# A helical minibinder on the surface of Sorex TIFA

The starting design is a helical minibinder of 93 residues, set against TRAF-interacting protein with FHA domain-containing protein A (TIFA) from Sorex. All structures and binding effects described here are computed rather than measured, and they may be mistaken.

Target sequence: MSYFEEADTEETVTCLQMTLYHPSQQQNEIFQSIKFYNREKLPSSEVVRFGRNSSICRYTFQDRQVSRVQFSLQLFKKFDSSVLSFEIKNMSKKTSLLVDNKELGYLNKMDLPYRCMVRFGDYQFLLEKEDGESLEFFETQFILSPKSLSQENNWPAQKPVPEDGSYSSWCTQDSSPLEMDENEF

Starting binder sequence: SEDEEEEIFMYADMLLSLVRVHDRPSPEDQRKLERAIQKLERKLPGSPKVMRQLERLRELLKQRPINQEEISAAWNRLERLVAEFLEERRRAQ

Structure prediction before any mutation:
């Protein structure tokens, strides 16, 4: 299909899979607001905020150690690319945001690679991006890890995390359009 | 009043995201972004540094092709200036 005008009513969408871990995840309700394994379809214009404040964050954590807005993700298209990329920004004055081995202070930002570990406090997020055709929408999917994602003591050298069919099967949930009822100011 | 400024900023940030995703945003979205920038200009004190960043952003939004990296950097500098101003205002109380 060389056109998006007809015939194929669905474009593939970029999917950001986020595998989460926190050592207290079983004793507390810190992830109670997260719908695991559910694919959520969002407009590419949404700045996705993570934090404690449910009024302005799309994804919230019930944990007083988390800032009102802890970090955000914003989509963009690089000049020579046909796919969406993610930019991560630390929104917390209290904690640094670690993206693999890079430390981001307040309002610092960077482009995310296809696969990276994001950490703040005791939270661990493994982010994995699957490209899609659409520039108008993307999807998120959260996976709960039963154990720590940090393998620095046991990390095999140069062994990539496999990207196999199980990854794509995690992105099979129906898209649920976020209705952006943004009142003009 | 601090909530109003934050809301305008968040709205403008969302509109800027549209520019960064599309090479040619709709005329309506570009107009909305320009109006949001004007509202920020009126709501923020007449800081020369903030006004220069807003003018820079307007210039960048007129470029063809749009320079994604410069727009992102200009917006980030605006974010820092606004954050510093609000912090200073809070300490003065």
């Amino acid at each position: 299909m060389s056109y998006f005008e007809e015939a194929d009513t669905e474009e593939t969408v970029t999917c950001l899979q986020m595998t989460l871990y926190h050592p207290s995840q079983q004793q507390n309700e810190i992830f109670q607001s997260i719908k695991f394994y559910n694919r959520e379809k969002l407009p590419s214009s949404e700045v996705v905020r993570f934090g404690r404040n449910s009024s302005i964050c799309r994804y919230t954590f019930q944990d007083r150690q988390v800032s009102r807005v802890q970090f955000s993700l914003q989509l963009f298209k690089k000049f020579d690319s046909s796919v969406l990329s993610f930019e991560i920004k630390n929104m917390s004055k209290k904690t640094s945001l670690l993206v693999d081995n890079k430390e981001l202070g307040y309002l610092n930002k960077m482009d995310l690679p296809y696969r990276c570990m994001v950490r703040f406090g005791d939270y661990q997020f493994l982010l994995e991006k699957e490209d899609g055709e659409s520039l108008e929408f993307f999807e998120t999917q959260f996976i709960l890890s039963p154990k720590s994602l940090s393998q620095e003591n046991n990390w095999p050298a140069q062994k990539p995390v496999p990207e196999d069919g199980s990854y794509s099967s995690w992105c099979t949930q129906d898209s649920s359009p976020l209705e952006m009822d943004e009142n003009e100011f | 009043s601090e909530d109003e400024e934050e809301e305008i900023f968040m709205y403008a940030d969302m509109l800027l995201s549209l520019v960064r995703v599309h090479d040619r945003p709709s005329p309506e979205d570009q107009r909305k972004l320009e109006r949001a920038i004007q509202k920020l200009e009126r709501k923020l004190p007449g800081s020369p540094k903030v006004m220069r960043q807003l003018e820079r952003l307007r210039e960048l939004l007129k470029q063809r092709p749009i320079n994604q990296e410069e727009i992102s950097a200009a917006w980030n500098r605006l974010e820092r200036l606004v954050a510093e101003f609000l912090e200073e205002r809070r300490r003065a109380q």

The binder meets the target with helix 1, the loop that follows it, and helix 4. On helix 1, M10 rests against target R49 and I56, while D13 forms a salt bridge with target R49. In the loop, R20 pairs with target E87, and V21 sits among target S44, L75, L84 and L135. Helix 4 runs past target residues Y106 to K109 and offers acidic side chains to target K89 and K93.

Each trial makes one substitution in the binder and is compared with the parent, the best design up to that point.

## Helix 4 beside target K109

In trial 1, S72G is expected to hurt binding. The serine, on helix 4, hydrogen bonds to target E87 and K109, whereas glycine keeps no lasting contact. New salt bridges appear on helix 1, but binder V21 loses its packing against target L84 and L135. Removing the hydroxyl is a likely cost, as is the low helix propensity of glycine.

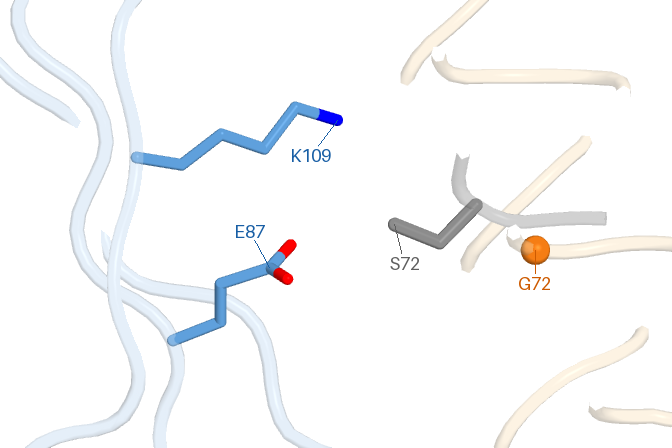
S72G beside target E87 and K109, with the old side chain in gray, the new one in orange and target residues in blue. The close-ups each come from a single predicted structure, whose polar contacts are dashed; the discussion ignores those that don't recur across predictions.

## Helix 1 along target R68 and R49

Trial 2 introduces E6D on helix 1 and is predicted to strengthen binding greatly. The glutamate only grazes target I56. Aspartate, one methylene shorter, packs against I56, hydrogen bonds to target N53 and forms a salt bridge with target R68. The whole binder shifts, bringing its E2 and D3 to R68 and its F9 onto target M91, while giving up contacts that include the salt bridge from binder D23 to target K77.

Since the charge is unchanged, the benefit probably comes from geometry: the shorter side chain seems to suit a pose in which the acidic start of the helix gathers around the arginine. The E6D design becomes the parent.

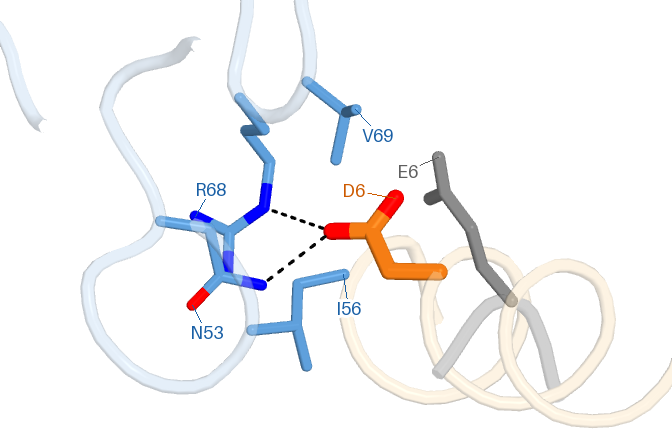
E6D with target N53, I56, R68 and V69, the old binder superimposed on the new pose.

E2L, in trial 3, is predicted to weaken binding sharply. Near the tip of helix 1, the glutamate lies against target R68, while the leucine settles on target I56 instead. Binder D6 also loses its hydrogen bond to target N53. The new hydrophobic contact appears to be poor compensation for disturbing this polar patch.

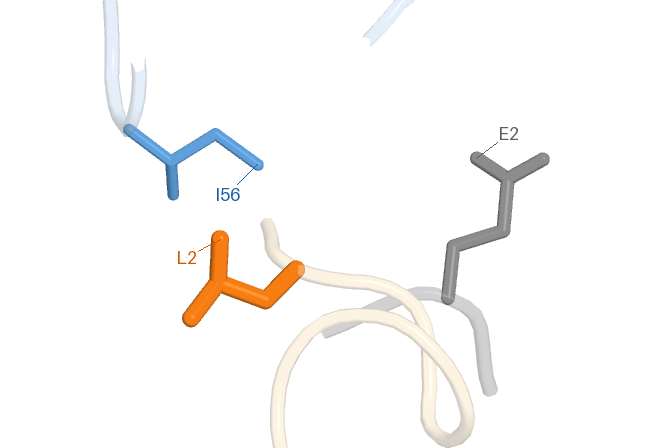
E2L and target I56, with the old binder overlaid on the new pose.

Trial 4 tests D13W, which is expected to hurt badly. In the parent, this helix 1 aspartate touches target V47 and forms salt bridges with target R49 and K89. The tryptophan variant cannot be placed reliably on the target, so its contacts are unknown. A large neutral ring is plausibly a poor substitute for a small anion between positive charges.

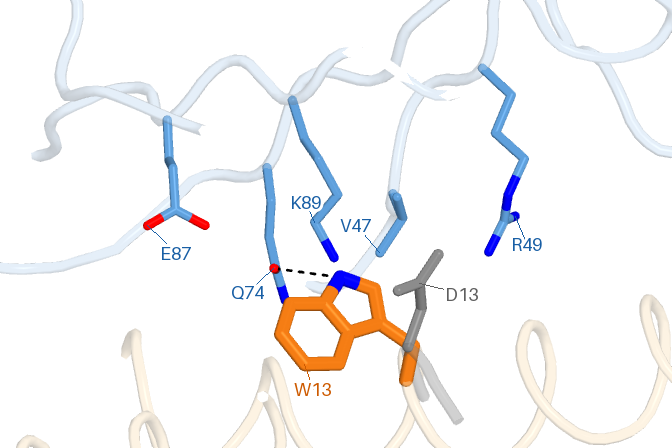
D13W among target V47, R49, Q74, E87 and K89.

With E2Q, trial 5 is predicted to weaken binding by a wide margin. Glutamine lies against target R68 just as glutamate does, and small packing changes appear farther away, around target Q74 and F76. The amide lacks the charge that would attract an arginine, but the contacts do not explain so large an effect. The parent still carries E6D alone.

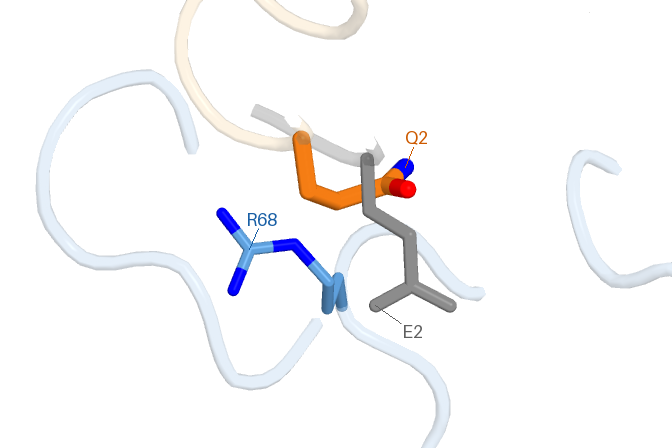
E2Q next to target R68.

## The binder loop at target Q74, F76 and E87

In trial 6, the loop substitution R20V is expected to hurt considerably. Arginine lies along target Q74 and F76, hydrogen bonds to Q74 and ends in a salt bridge with target E87. Valine preserves the packing but makes none of these polar contacts, which suggests that covering the nearby surface is not enough.

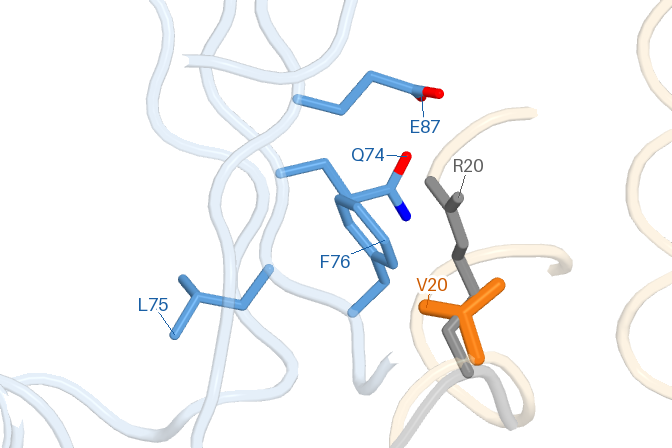
R20V with target Q74, L75, F76 and E87.

Reversing the charge with R20E, in trial 7, is also predicted to weaken binding greatly. No dependable bound arrangement emerges for this variant. A reasonable inference is that a carboxylate is repelled by target E87, the arginine's former partner.

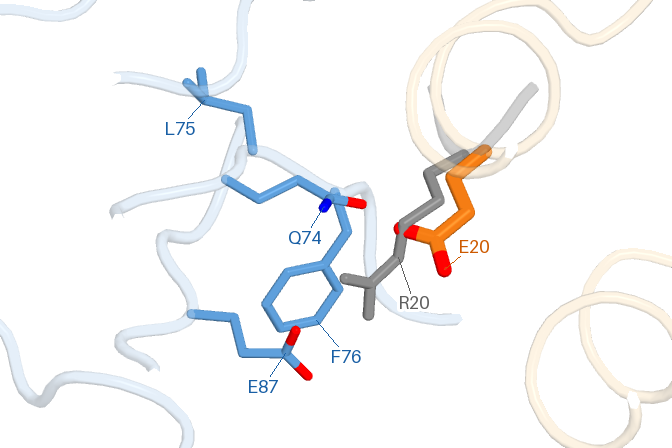
R20E with target Q74, L75, F76 and E87, the variant placed on the parent's pose.

## Helix 4 near target K89 and K109

Trial 8 makes W75H on helix 4, and it is expected to help. Tryptophan only brushes target K89 and K109, and histidine has just a glancing contact with K109. The gains come from its neighbors: binder E79 now packs against K89, and binder R80 lies on target L107 and hydrogen bonds to the backbone of target Y106. The smaller ring may let this stretch of helix settle more closely. W75H joins E6D in the parent.

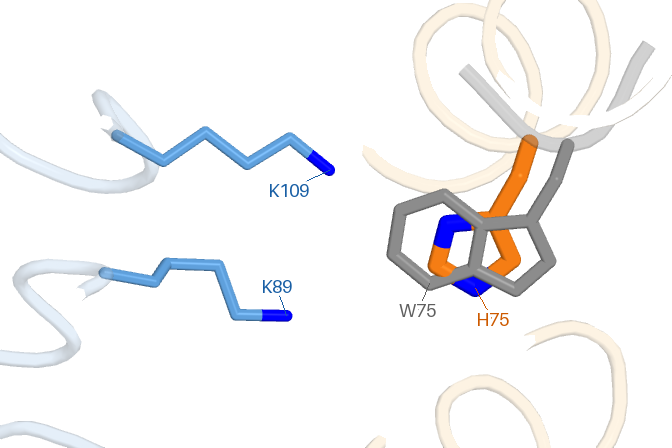
W75H near target K89 and K109.

## The loop and helix 1 across the target strands

R20Y, in trial 9, is predicted to leave binding about the same. Tyrosine gives up the arginine's contacts with target Q74 but keeps the packing on target F76 and the main-chain hydrogen bond to target K77. It also reaches target E87, with a hydrogen bond in place of the salt bridge. A long side chain that donates to this carboxylate can apparently serve without a positive charge. The parent keeps R20.

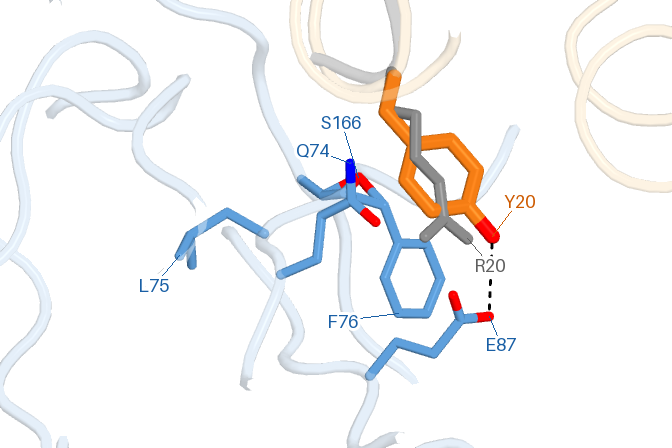
R20Y with target Q74, L75, F76 and E87, the old binder superimposed on the new pose.

Trial 10, D13L, is expected to hurt severely. Leucine branches much as aspartate does, yet it holds no persistent contact with the target. The salt bridges to target R49 and K89 vanish along with the packing on target V47, and binder H22 loses its hydrogen bond to target E136. A hydrocarbon presumably offers little to such a basic site.

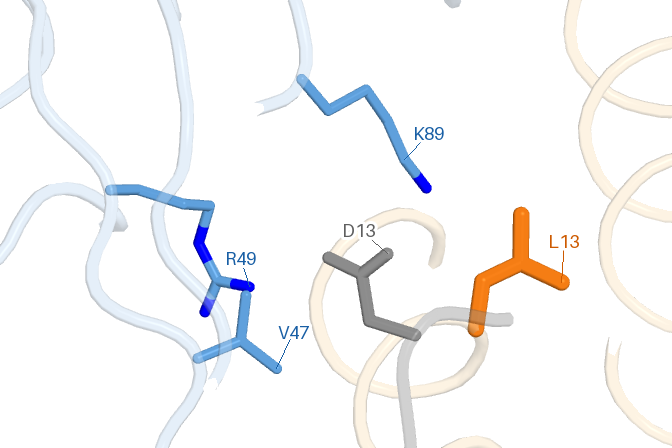
D13L with target V47, R49 and K89.

In trial 11, D13Y is likewise predicted to weaken binding greatly. Tyrosine leans on target K89 but replaces none of the aspartate's salt bridges, and the binder loop loses hydrogen bonds to target K77 and E136. The position seems to call for a compact acid. Because tryptophan, leucine and tyrosine are all both larger and neutral, the roles of size and charge cannot be separated.

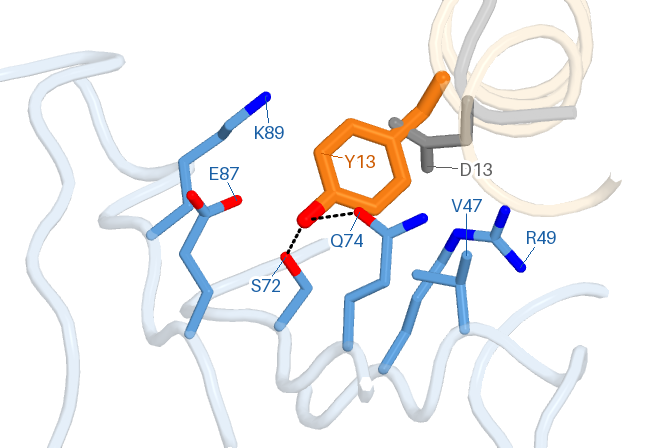
D13Y among target V47, R49, Q74, E87 and K89.

Little change in binding is expected from M10Y in trial 12. One turn earlier on helix 1, methionine rests on target R49, and tyrosine keeps that contact while extending to target I56. There appears to be room for a ring here, although the extra packing brings no clear advantage. M10 stays.

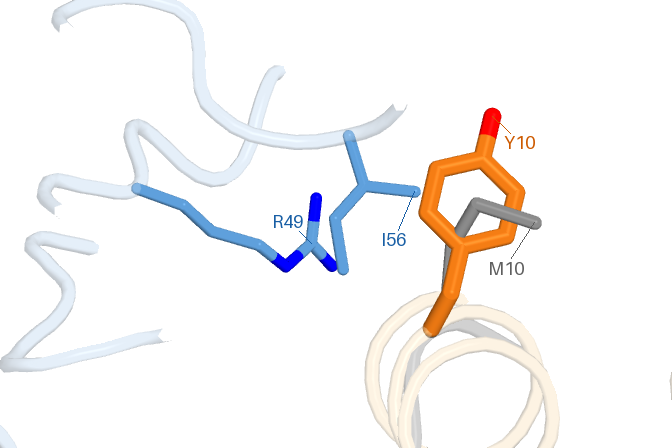
M10Y against target R49 and I56.

## The margins of helix 4

Trial 13 tries A73V, with essentially no predicted effect on binding. Neither alanine nor valine is in sustained contact with the target, so the added methyl groups probably have nothing to engage. The parent is unchanged.

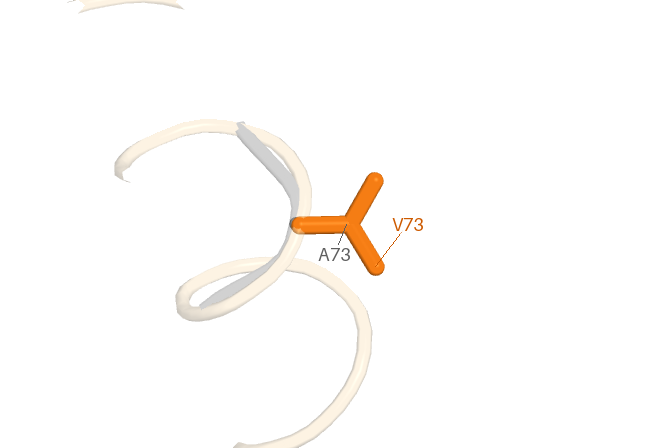
A73V, with no target residue near enough to be drawn.

Binder E87K, in trial 14, is expected neither to help nor to hurt appreciably. The glutamate, late in helix 4, forms a salt bridge with target K93, and the lysine finds no stable partner. Solvent-exposed ion pairs often contribute little because water competes for their charges, and this may be such a pair. The glutamate is retained.

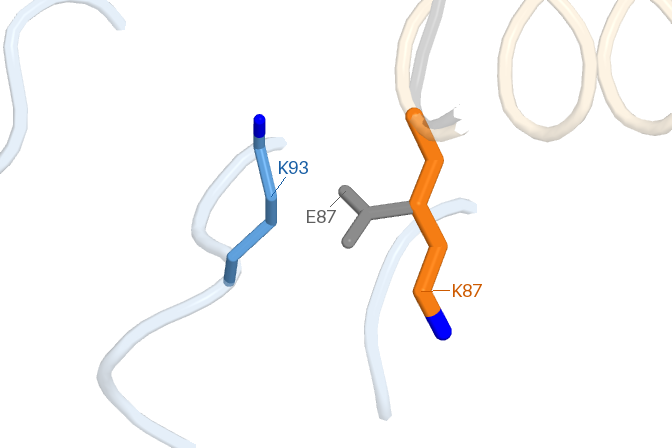
Binder E87K beside target K93.

## The ends of helix 1 and the adjoining loop

In trial 15, L18M leaves predicted binding roughly where it is. At the far end of helix 1, leucine and methionine each merely skim target S45. Nearby, binder H22 gains a hydrogen bond to the backbone of target L135, while binder R20 loses its main-chain bond to target K77. These changes may offset one another, and L18 remains.

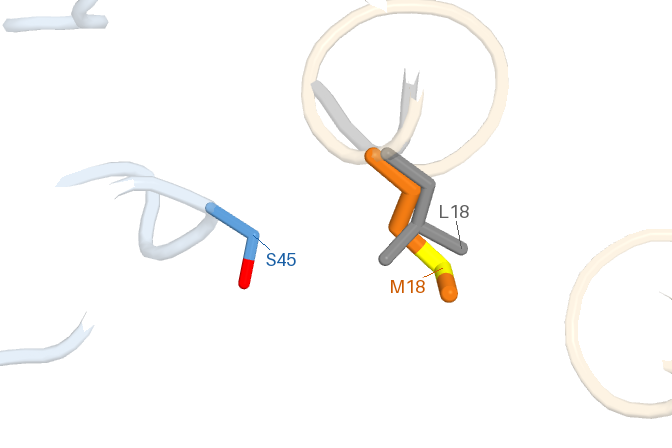
L18M near target S45.

R20D, in trial 16, is predicted to weaken binding substantially. Aspartate preserves much of what arginine does, including the hydrogen bond to target Q74, the packing on target F76 and the backbone link to target K77. It loses the packing on Q74 and the salt bridge to target E87. Read alongside valine, glutamate and tyrosine, this points to a favorable contact with target E87 as the likely requirement at position 20.

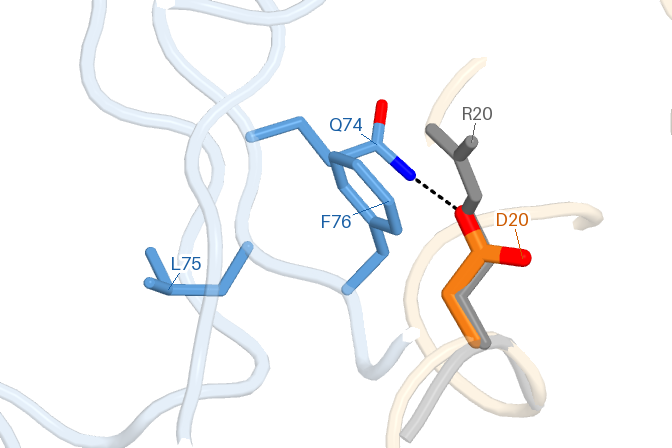
R20D with target Q74, L75 and F76, the old binder overlaid on the new pose.

Trial 17 applies E2Q to the parent that now includes W75H, and binding is expected to stay about level. Glutamine keeps the packing against target R68 but drops the salt bridge that glutamate makes in this parent. The same substitution carries a large predicted penalty in trial 5, and the contacts do not account for the difference. The charge at position 2 therefore cannot be called essential.

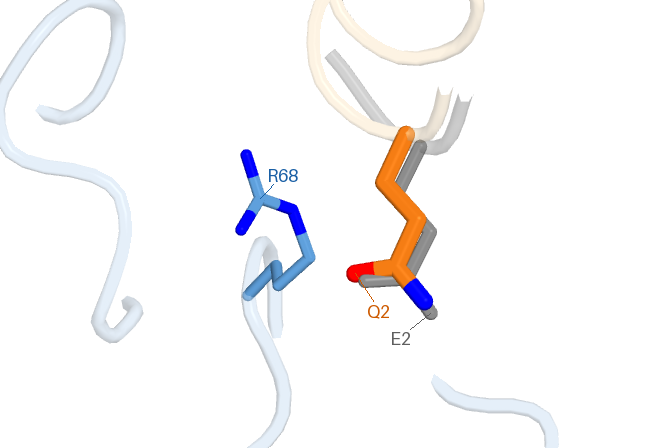
E2Q alongside target R68.

## The interface as a whole

The best design carries E6D and W75H, which together are predicted to strengthen binding greatly over the starting design. Its interface is modelled with confidence.

Final binder sequence: SEDEEDEIFMYADMLLSLVRVHDRPSPEDQRKLERAIQKLERKLPGSPKVMRQLERLRELLKQRPINQEEISAAHNRLERLVAEFLEERRRAQ

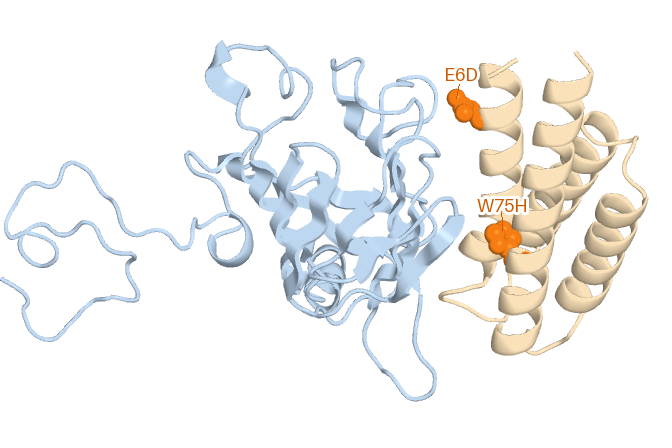
The final complex, with the target in pale blue, the binder in pale orange and the substituted side chains D6 and H75 as orange spheres.

The predictions favor a binder whose first helix presents short acids to the target's basic residues: D6 beside target N53, I56 and R68, and D13 between target R49 and K89. In the loop, they favor a long hydrogen bond donor at position 20, either arginine or tyrosine, that lies on target F76 and reaches target E87. On helix 4, histidine is preferred to tryptophan at position 75, possibly because it lets binder E79 and R80 sit closer to the target. Binder F9 and V21 supply hydrophobic packing in the model, though no trial tests them.

Binder positions 10, 18, 73 and 87 each tolerate the one substitution tried, and glutamate is the safest choice at position 2. The changes the predictions disfavor are bulky neutral residues at 13, valine or an acid at 20, leucine at 2 and glycine at 72.